A nanobody against an Actinoplanes STAS domain: a review of side-chain changes at the interface

The target is a STAS domain-containing protein from the bacterium Actinoplanes, and the sequence used may be only one domain of it. STAS domains are best known from bacterial regulators of sigma factors and from sulfate transporters.

Target sequence: MDQEHFTISSQPCRLNPDGIRECLILLTGEVDLAARDELRDTLLAVIDRERPDQLVVDLAEVTFLDSEAIGALLDGYLATLITRTVFQLTNANTMIRRVLQILDLQELLCPGS

The site centers on a target helix running from about Gly71 to Ile82, which offers a mostly greasy face: Leu74, Tyr77, Leu78 and Leu81, with the acid Asp75 among them. Around it lie Arg84 and Thr85 in a loop, Val86 to Gln88 in a strand, and a stretch from Asp104 to Pro111 that carries a second acid, Glu107. A binder here meets oily surface edged with charge and exposed backbone.

The binder is a nanobody, which reaches its target mainly through three loops, CDR1, CDR2 and CDR3. Its residues are numbered sequentially along the chain shown.

Starting binder sequence: QVQLQESGGGLVQAGGSLRLSCAASEHLSSGSPVGWFRQAPGKEREFVAAILSSGPYAYYADSVKGRFTISRDNAKRTQYLQMSSLKPEDTAVYYCAARTIRRGGSRNSAEEYWGQGTQVTVSS

Every structure and every ranking described here was computed by a structure prediction model; none was measured in an assay.

The first mutant carried three changes: tyrosine 57 to histidine in CDR2, and glycine 104 to threonine and arginine 107 to glycine in CDR3. In the starting binder, Tyr57 packed on the target's Leu74, Gly104 sat loosely near Pro111, and Arg107 formed a salt bridge with the target's Asp18 while also hydrogen-bonding and packing on Gln54. The mutant scored above the start in the prediction and became the best design so far. His57 packed on the target's Gly71 and Leu74 and hydrogen-bonded to both the Gly71 backbone and Asp75. Thr104 and Gly107 made no steady contact, and binder Asn108 lost a backbone hydrogen bond to Gln88. A polar aromatic ring suits a spot where leucine and an acid lie side by side, but with three changes made together the gain cannot be assigned to one.

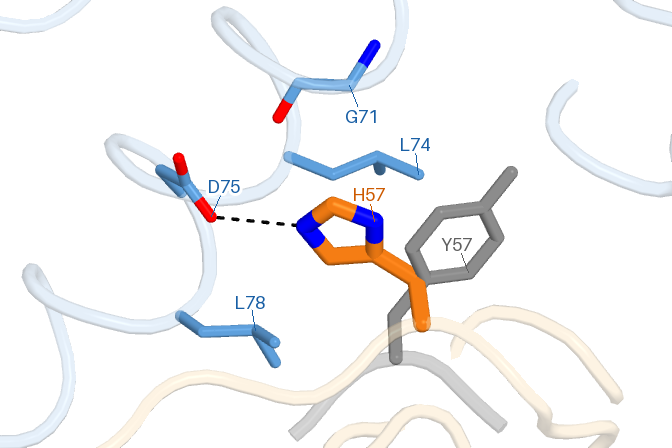
Tyrosine 57 to histidine, with the old side chain in gray, the new one in orange and the target's Gly71, Leu74, Asp75 and Leu78 in blue. In every panel, a dashed line is a polar contact in that particular model; only those that persist from model to model count as bonds in the text.

The next mutant changed arginine 99 to tyrosine in CDR3. In the best design so far, Arg99 packed on the target's Leu81 and Arg84, and its side chain hydrogen-bonded to the backbones of Thr80 and Thr85 and to Thr80's own side chain. The mutant came out far behind in the prediction and was set aside. Tyr99 kept only the packing on Leu81, while the binder's Pro33 picked up Leu78. The likely reason is the loss of the hydrogen bonds, which an aromatic ring on Leu81 did not replace.

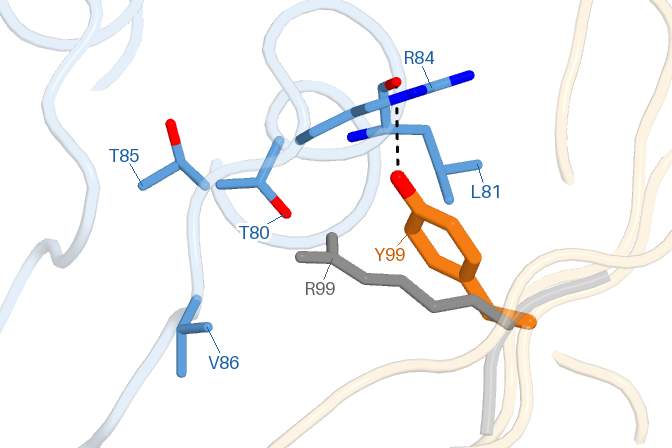
Arginine 99 to tyrosine, with the target's Thr80, Leu81, Arg84, Thr85 and Val86.

Serine 29 to alanine, in CDR1, was tried alone. Ser29 hydrogen-bonded to the target's Glu107. The mutant scored below the best design so far, which stayed in place. Ala29 only grazed Glu107. Alanine has no hydroxyl group, so the lost hydrogen bond probably accounts for the predicted drop.

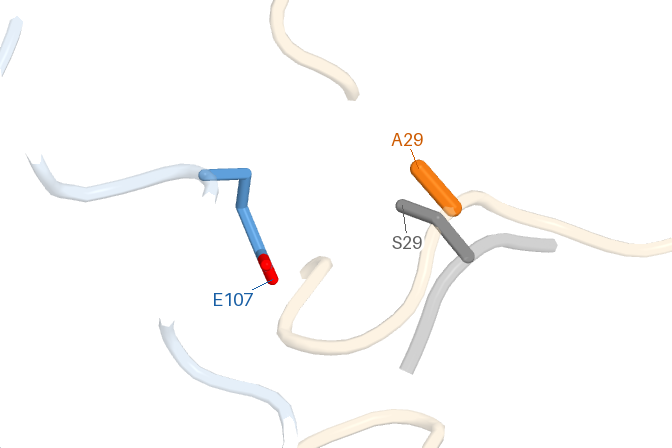
Serine 29 to alanine, with the target's Glu107.

Arginine 99 was then changed to glutamine, again with its hydrogen bonds to Thr80 and Thr85 and its packing on Leu81 and Arg84 at stake. This mutant, too, fell far below the best design so far in the prediction. Gln99 held on to Leu81 and to the Thr85 backbone, but lost Thr80 and Arg84, and the binder's Gly31 lost its backbone hydrogen bond to Glu107. Glutamine is polar but shorter and uncharged, which may be why it covered only part of arginine's role.

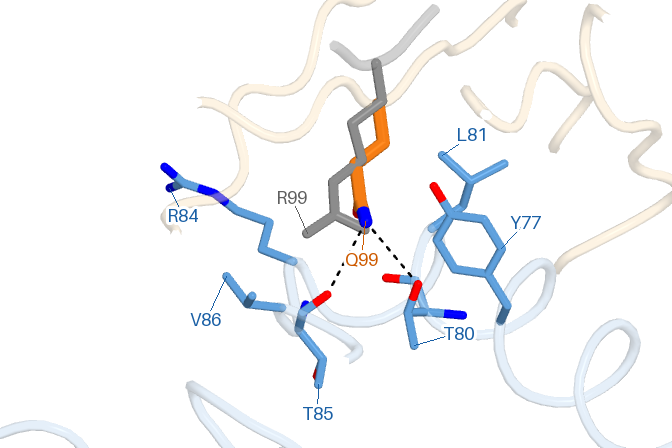
Arginine 99 to glutamine, with the target's Tyr77, Thr80, Leu81, Arg84, Thr85 and Val86.

A double mutant paired glycine 31 to aspartate in CDR1 with tyrosine 59 to phenylalanine in CDR2. Gly31 made backbone hydrogen bonds to the target's Tyr77 and Glu107, and Tyr59 packed on Leu44, Asp75, Leu78 and Ala79. The prediction put the mutant far behind, and it was not carried forward. The model could not place it reliably on the target, so there are no new contacts to read. Setting an aspartate close to Glu107 brings two negative charges together, a plausible problem, but the pair leaves the share of each change open.

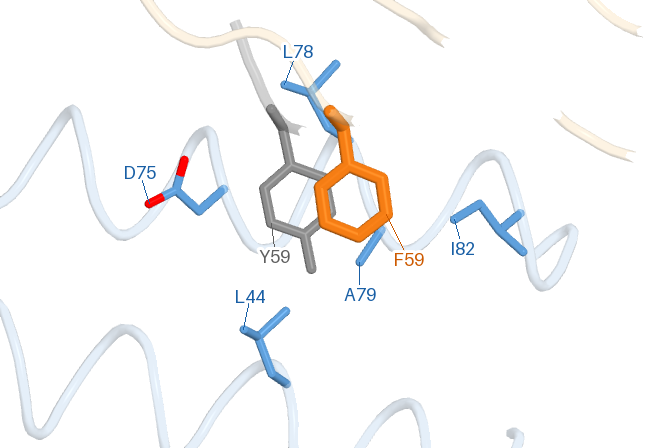
Tyrosine 59 to phenylalanine, with the target's Leu44, Asp75, Leu78, Ala79 and Ile82.

Next came histidine 57 back to tyrosine, together with glutamate 112 to tyrosine in CDR3. His57 held the target's Gly71, Leu74 and Asp75, as described above; Glu112 packed on Arg84 and formed a salt bridge with it. The mutant scored far below the best design so far. Tyr57 kept all of histidine's contacts and added Leu78. Tyr112 packed on Leu81 and Arg84 and hydrogen-bonded to the Arg84 backbone, but the salt bridge was gone. Elsewhere, Tyr59 lost Leu44 and Arg99 lost its packing on Arg84. Losing a negative charge opposite Arg84 is the clearest visible cost, though the two changes were not separated.

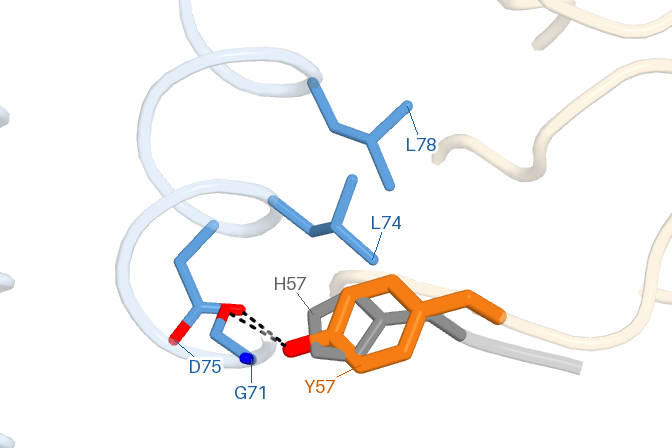
Histidine 57 to tyrosine, with the target's Gly71, Leu74, Asp75 and Leu78.

Another double mutant put bulk at two lightly used positions: serine 32 to tyrosine in CDR1 and alanine 58 to tryptophan in CDR2. Ser32 made slight contact with the target's Tyr77 and Glu107, and Ala58 with Asp75 and Leu78. The result was far behind in the prediction, and the best design so far was kept. The binder settled in a different pose, with Tyr32 packed on Val86 and Trp58 making no steady contact. Large rings may simply not have fitted where small residues had been, though either one could be responsible.

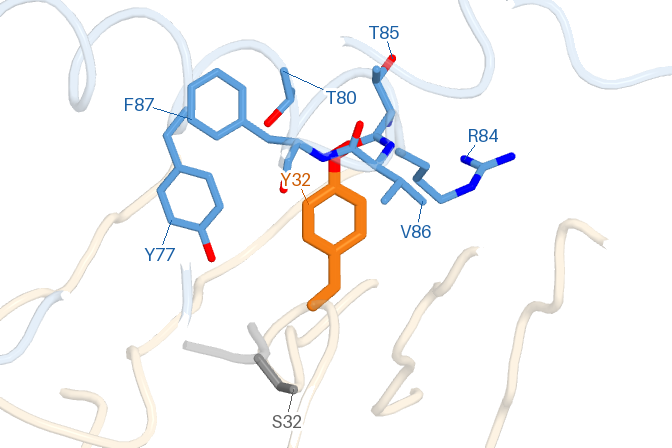
Serine 32 to tyrosine, with the old binder laid onto the new pose and the target's Tyr77, Thr80, Arg84, Thr85, Val86 and Phe87.

A triple mutant followed: serine 29 to arginine, isoleucine 51 to proline in CDR2, and asparagine 108 to leucine in CDR3. Ser29 hydrogen-bonded to the target's Glu107, Ile51 lightly touched Leu78, and Asn108 had loose contacts with Val86, Gln88, Glu107, Leu109 and Cys110. The mutant scored far below the best design so far. Its pose shifted: Arg29 and Pro51 had no steady contact, while the binder's Leu108 packed on Gln54, Val86 and Pro111 and made a backbone hydrogen bond to Gln54. Phe47, Leu52 and Ile101 gained packing, but Ser30 lost Asp104 and Gly31 lost Tyr77. Proline stiffens a loop and may have helped move it, yet the blame cannot be divided among the three.

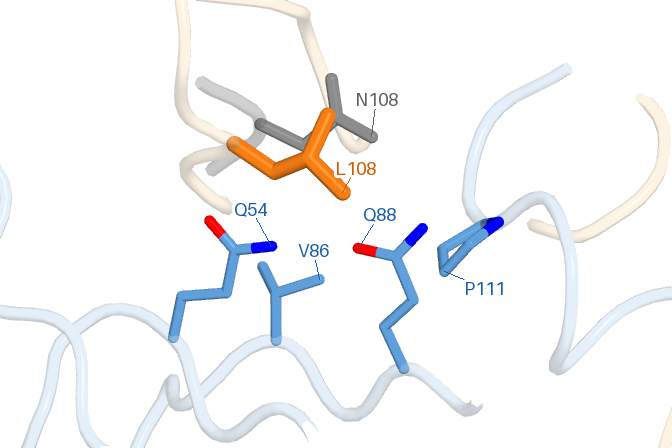
Asparagine 108 to leucine, with the old binder laid onto the new pose and the target's Gln54, Val86, Gln88 and Pro111.

Serine 30 to threonine was combined with tyrosine 59 to lysine. Ser30 packed on the target's Asp104 and hydrogen-bonded to its backbone; Tyr59 packed on Leu44, Asp75, Leu78 and Ala79. This mutant came out far behind in the prediction. Thr30 kept its contacts and added a hydrogen bond to the Asp104 side chain, whereas Lys59 packed only on Leu78. His57 also lost the Gly71 backbone, and Arg99 lost its bond to the Thr80 side chain. The flexible lysine lacks the broad ring that had covered this patch, so position 59 is the likelier source of the loss.

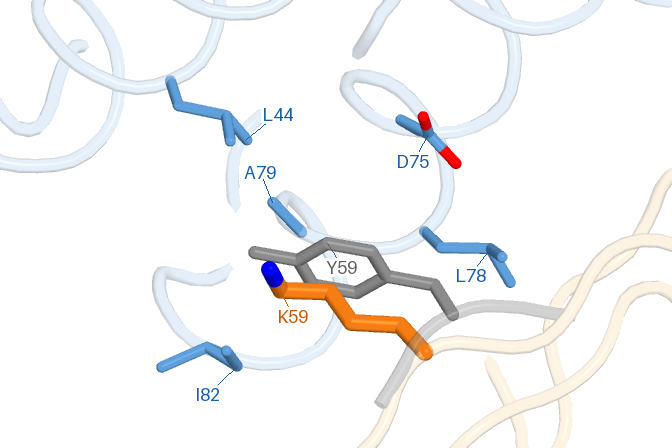
Tyrosine 59 to lysine, with the target's Leu44, Asp75, Leu78, Ala79 and Ile82.

Three changes came next: histidine 57 to tryptophan, alanine 58 to methionine, and asparagine 108 to phenylalanine. His57 packed on the target's Gly71 and Leu74 and hydrogen-bonded to Asp75 and the Gly71 backbone; Ala58 and Asn108 made only light contacts. The mutant scored far below the best design so far. Trp57 still packed on Gly71 and Leu74 but had neither hydrogen bond. Met58 added nothing, Phe108 packed on Gln88, Cys110 and Pro111, and Gly31 lost its backbone bond to Glu107. The missing polar contacts at position 57 may explain part of the drop, but the trio does not isolate them.

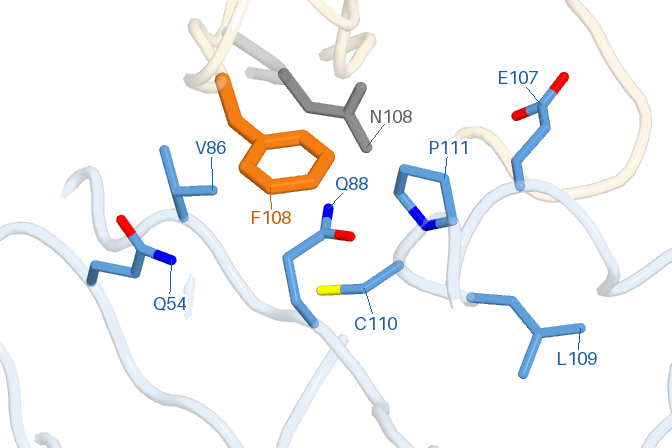
Asparagine 108 to phenylalanine, with the target's Gln54, Val86, Gln88, Glu107, Leu109, Cys110 and Pro111.

Proline 33 to alanine, in CDR1, was a single change. Pro33 packed on the target's Tyr77. The mutant came out ahead in the prediction and became the best design so far. Ala33 packed on both Tyr77 and Leu81, and the binder's Ile101 gained Glu107, although Arg99 lost its packing on Arg84. A smaller residue may let the loop sit more comfortably against the helix; the contacts alone show only a modest difference.

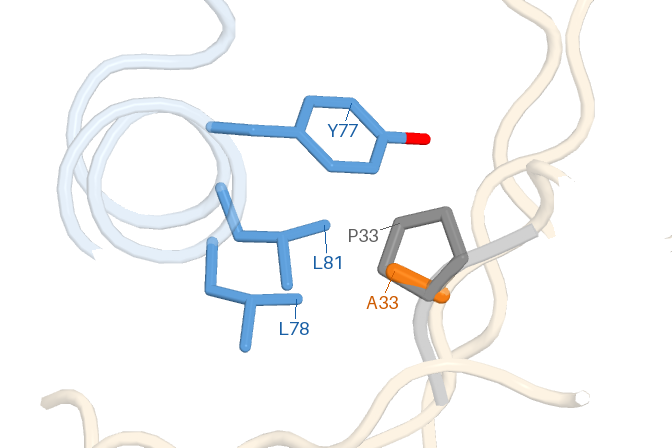
Proline 33 to alanine, with the target's Tyr77, Leu78 and Leu81.

Arginine 99 to glutamine was tried again in this new background, where Arg99 hydrogen-bonded to the backbones of Thr80 and Thr85 and packed on Leu81. The mutant scored below the best design so far, which was retained. Gln99 kept only Leu81, while Ile101 gained Tyr77. As before, the shorter side chain seems to have given up the polar contacts that arginine supplied.

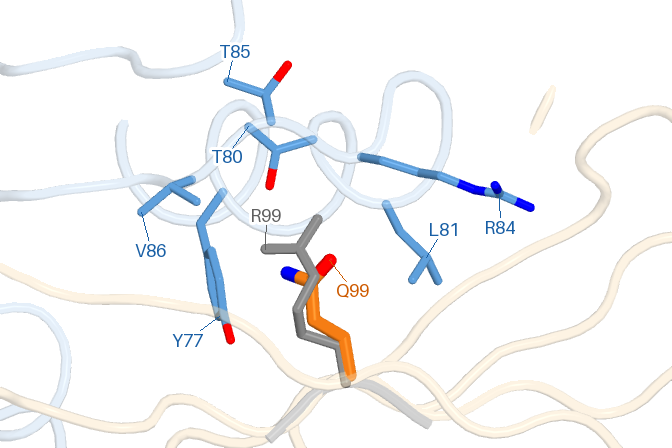
Arginine 99 to glutamine, with the target's Tyr77, Thr80, Leu81, Arg84, Thr85 and Val86.

The same glutamine change was then joined by valine 34 to leucine in CDR1. Val34 had no steady contact with the target, and Arg99 was bonded as just described. The prediction placed this mutant far behind. Leu34 lightly touched Leu81, Gln99 packed on Leu81 alone, Leu52 gained Leu105 and Ile101 gained Tyr77. Glutamine by itself had cost less in this same background, so the leucine appears to have added harm, and the contacts do not show how.

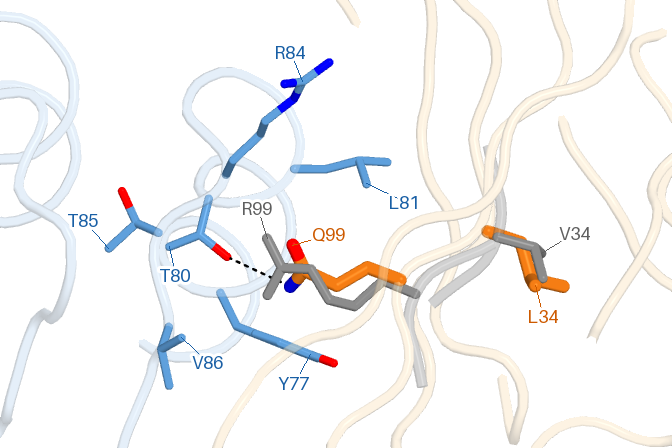
Arginine 99 to glutamine and valine 34 to leucine, with the target's Tyr77, Thr80, Leu81, Arg84, Thr85 and Val86.

Proline 56 to serine, in CDR2, was paired with asparagine 108 to leucine. Pro56 had no steady contact. Asn108 made a backbone hydrogen bond to the target's Gln88, packed on it, and hydrogen-bonded through its side chain to the Glu107 backbone. The mutant scored above its parent in the prediction and became the best design so far. The binder's Leu108 kept the backbone bond and packed on the target's Gln88, Leu108, Cys110 and Pro111; Ser56 touched nothing. An oily side chain suits this largely nonpolar patch, a likely source of the gain, though a contribution from serine 56 cannot be excluded.

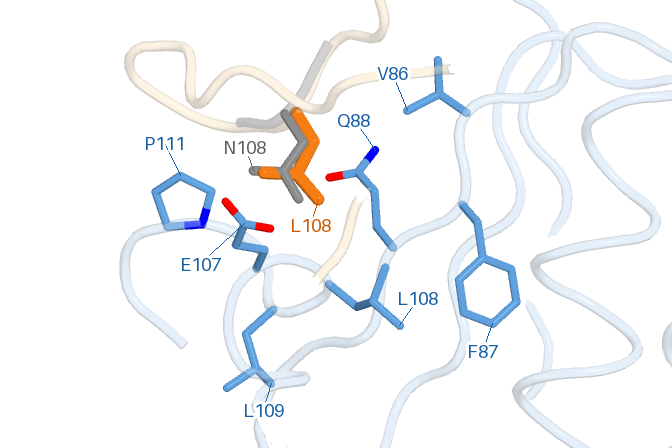
Asparagine 108 to leucine, with the target's Val86, Phe87, Gln88, Glu107, Leu108, Leu109 and Pro111.

Another triple mutant changed alanine 50 to tryptophan and leucine 52 to isoleucine in CDR2, and arginine 103 to phenylalanine in CDR3. Ala50 packed on the target's Leu78, Leu52 on Leu74 and Tyr77, and Arg103 on Pro111, with side-chain hydrogen bonds to the backbones of Gln106 and Leu109. It came out far behind in the prediction. The pose was different: Trp50 packed on Leu74, Ile52 on Tyr77 and Leu78, and Phe103 on Arg51 and Ile82. Phenylalanine cannot make arginine's hydrogen bonds, and tryptophan is much larger than alanine; either could have unsettled the old pose.

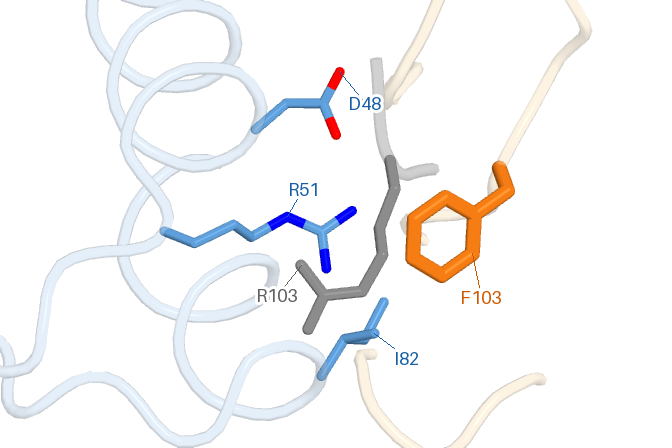
Arginine 103 to phenylalanine, with the old binder laid onto the new pose and the target's Asp48, Arg51 and Ile82.

The last mutant combined serine 32 to valine, histidine 57 to threonine, and alanine 110 to isoleucine in CDR3. Ser32 lightly touched the target's Tyr77 and Glu107, His57 held Gly71, Leu74 and Asp75, and Ala110 brushed Val86. The mutant scored far below the best design so far. The model gave no dependable placement, so contacts cannot explain the result. Threonine does lack histidine's ring, one possible cause among three.

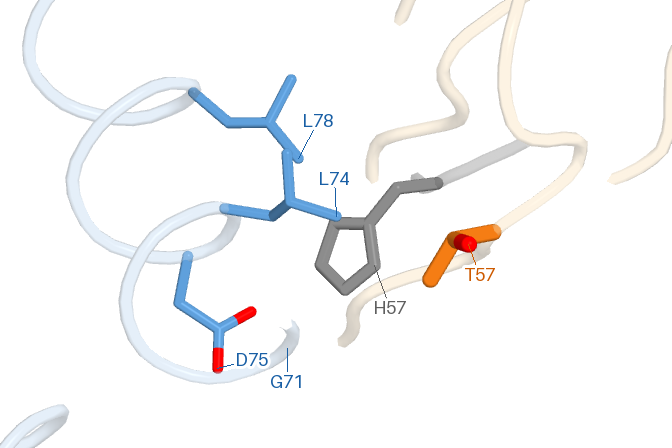
Histidine 57 to threonine, with the target's Gly71, Leu74, Asp75 and Leu78.

The overall best was therefore the mutant with serine 56 and leucine 108, which also carried histidine 57, threonine 104, glycine 107 and alanine 33. It ranked far above the starting binder in the prediction, with a confidently modelled interface.

Final binder sequence: QVQLQESGGGLVQAGGSLRLSCAASEHLSSGSAVGWFRQAPGKEREFVAAILSSGSHAYYADSVKGRFTISRDNAKRTQYLQMSSLKPEDTAVYYCAARTIRRTGSGLSAEEYWGQGTQVTVSS

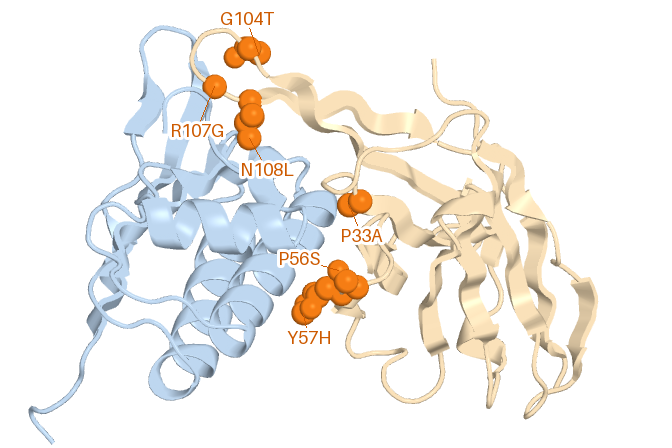
The whole final complex, with the target in pale blue, the binder in pale orange and the side chains that differ from the start as orange spheres.

What the predictions favor at this target is a binder that covers the oily helix and also satisfies the polar groups around it. The firmest lesson is at binder position 99: keep arginine, which packs on the target's Leu81 and reaches the backbones of Thr80 and Thr85. Tyrosine and glutamine each fell short there as single changes. Position 29 favors a small hydrogen-bonding residue, serine, facing Glu107, and position 33 favors alanine over proline against Tyr77; both rest on single changes. At position 57, a ring that packs on Leu74 and also bonds with Asp75 and the Gly71 backbone looks best, with histidine in the leading design; tryptophan, threonine and a return to tyrosine lost only in combinations, so the ranking among them is uncertain. Position 108 seems to welcome leucine against Gln88, Cys110 and Pro111, but leucine also appeared in a losing triple, so its benefit depends on the loop staying in place. More tentatively, keep tyrosine 59 for its broad packing near Leu78, glutamate 112 for its salt bridge with Arg84, and arginine 103 for the backbones of Gln106 and Leu109. Avoid bulk at positions 32, 50 and 58, where small residues sit close to the target, and be wary of an added acid at position 31 near Glu107; these cautions come from combined changes and are worth testing one at a time.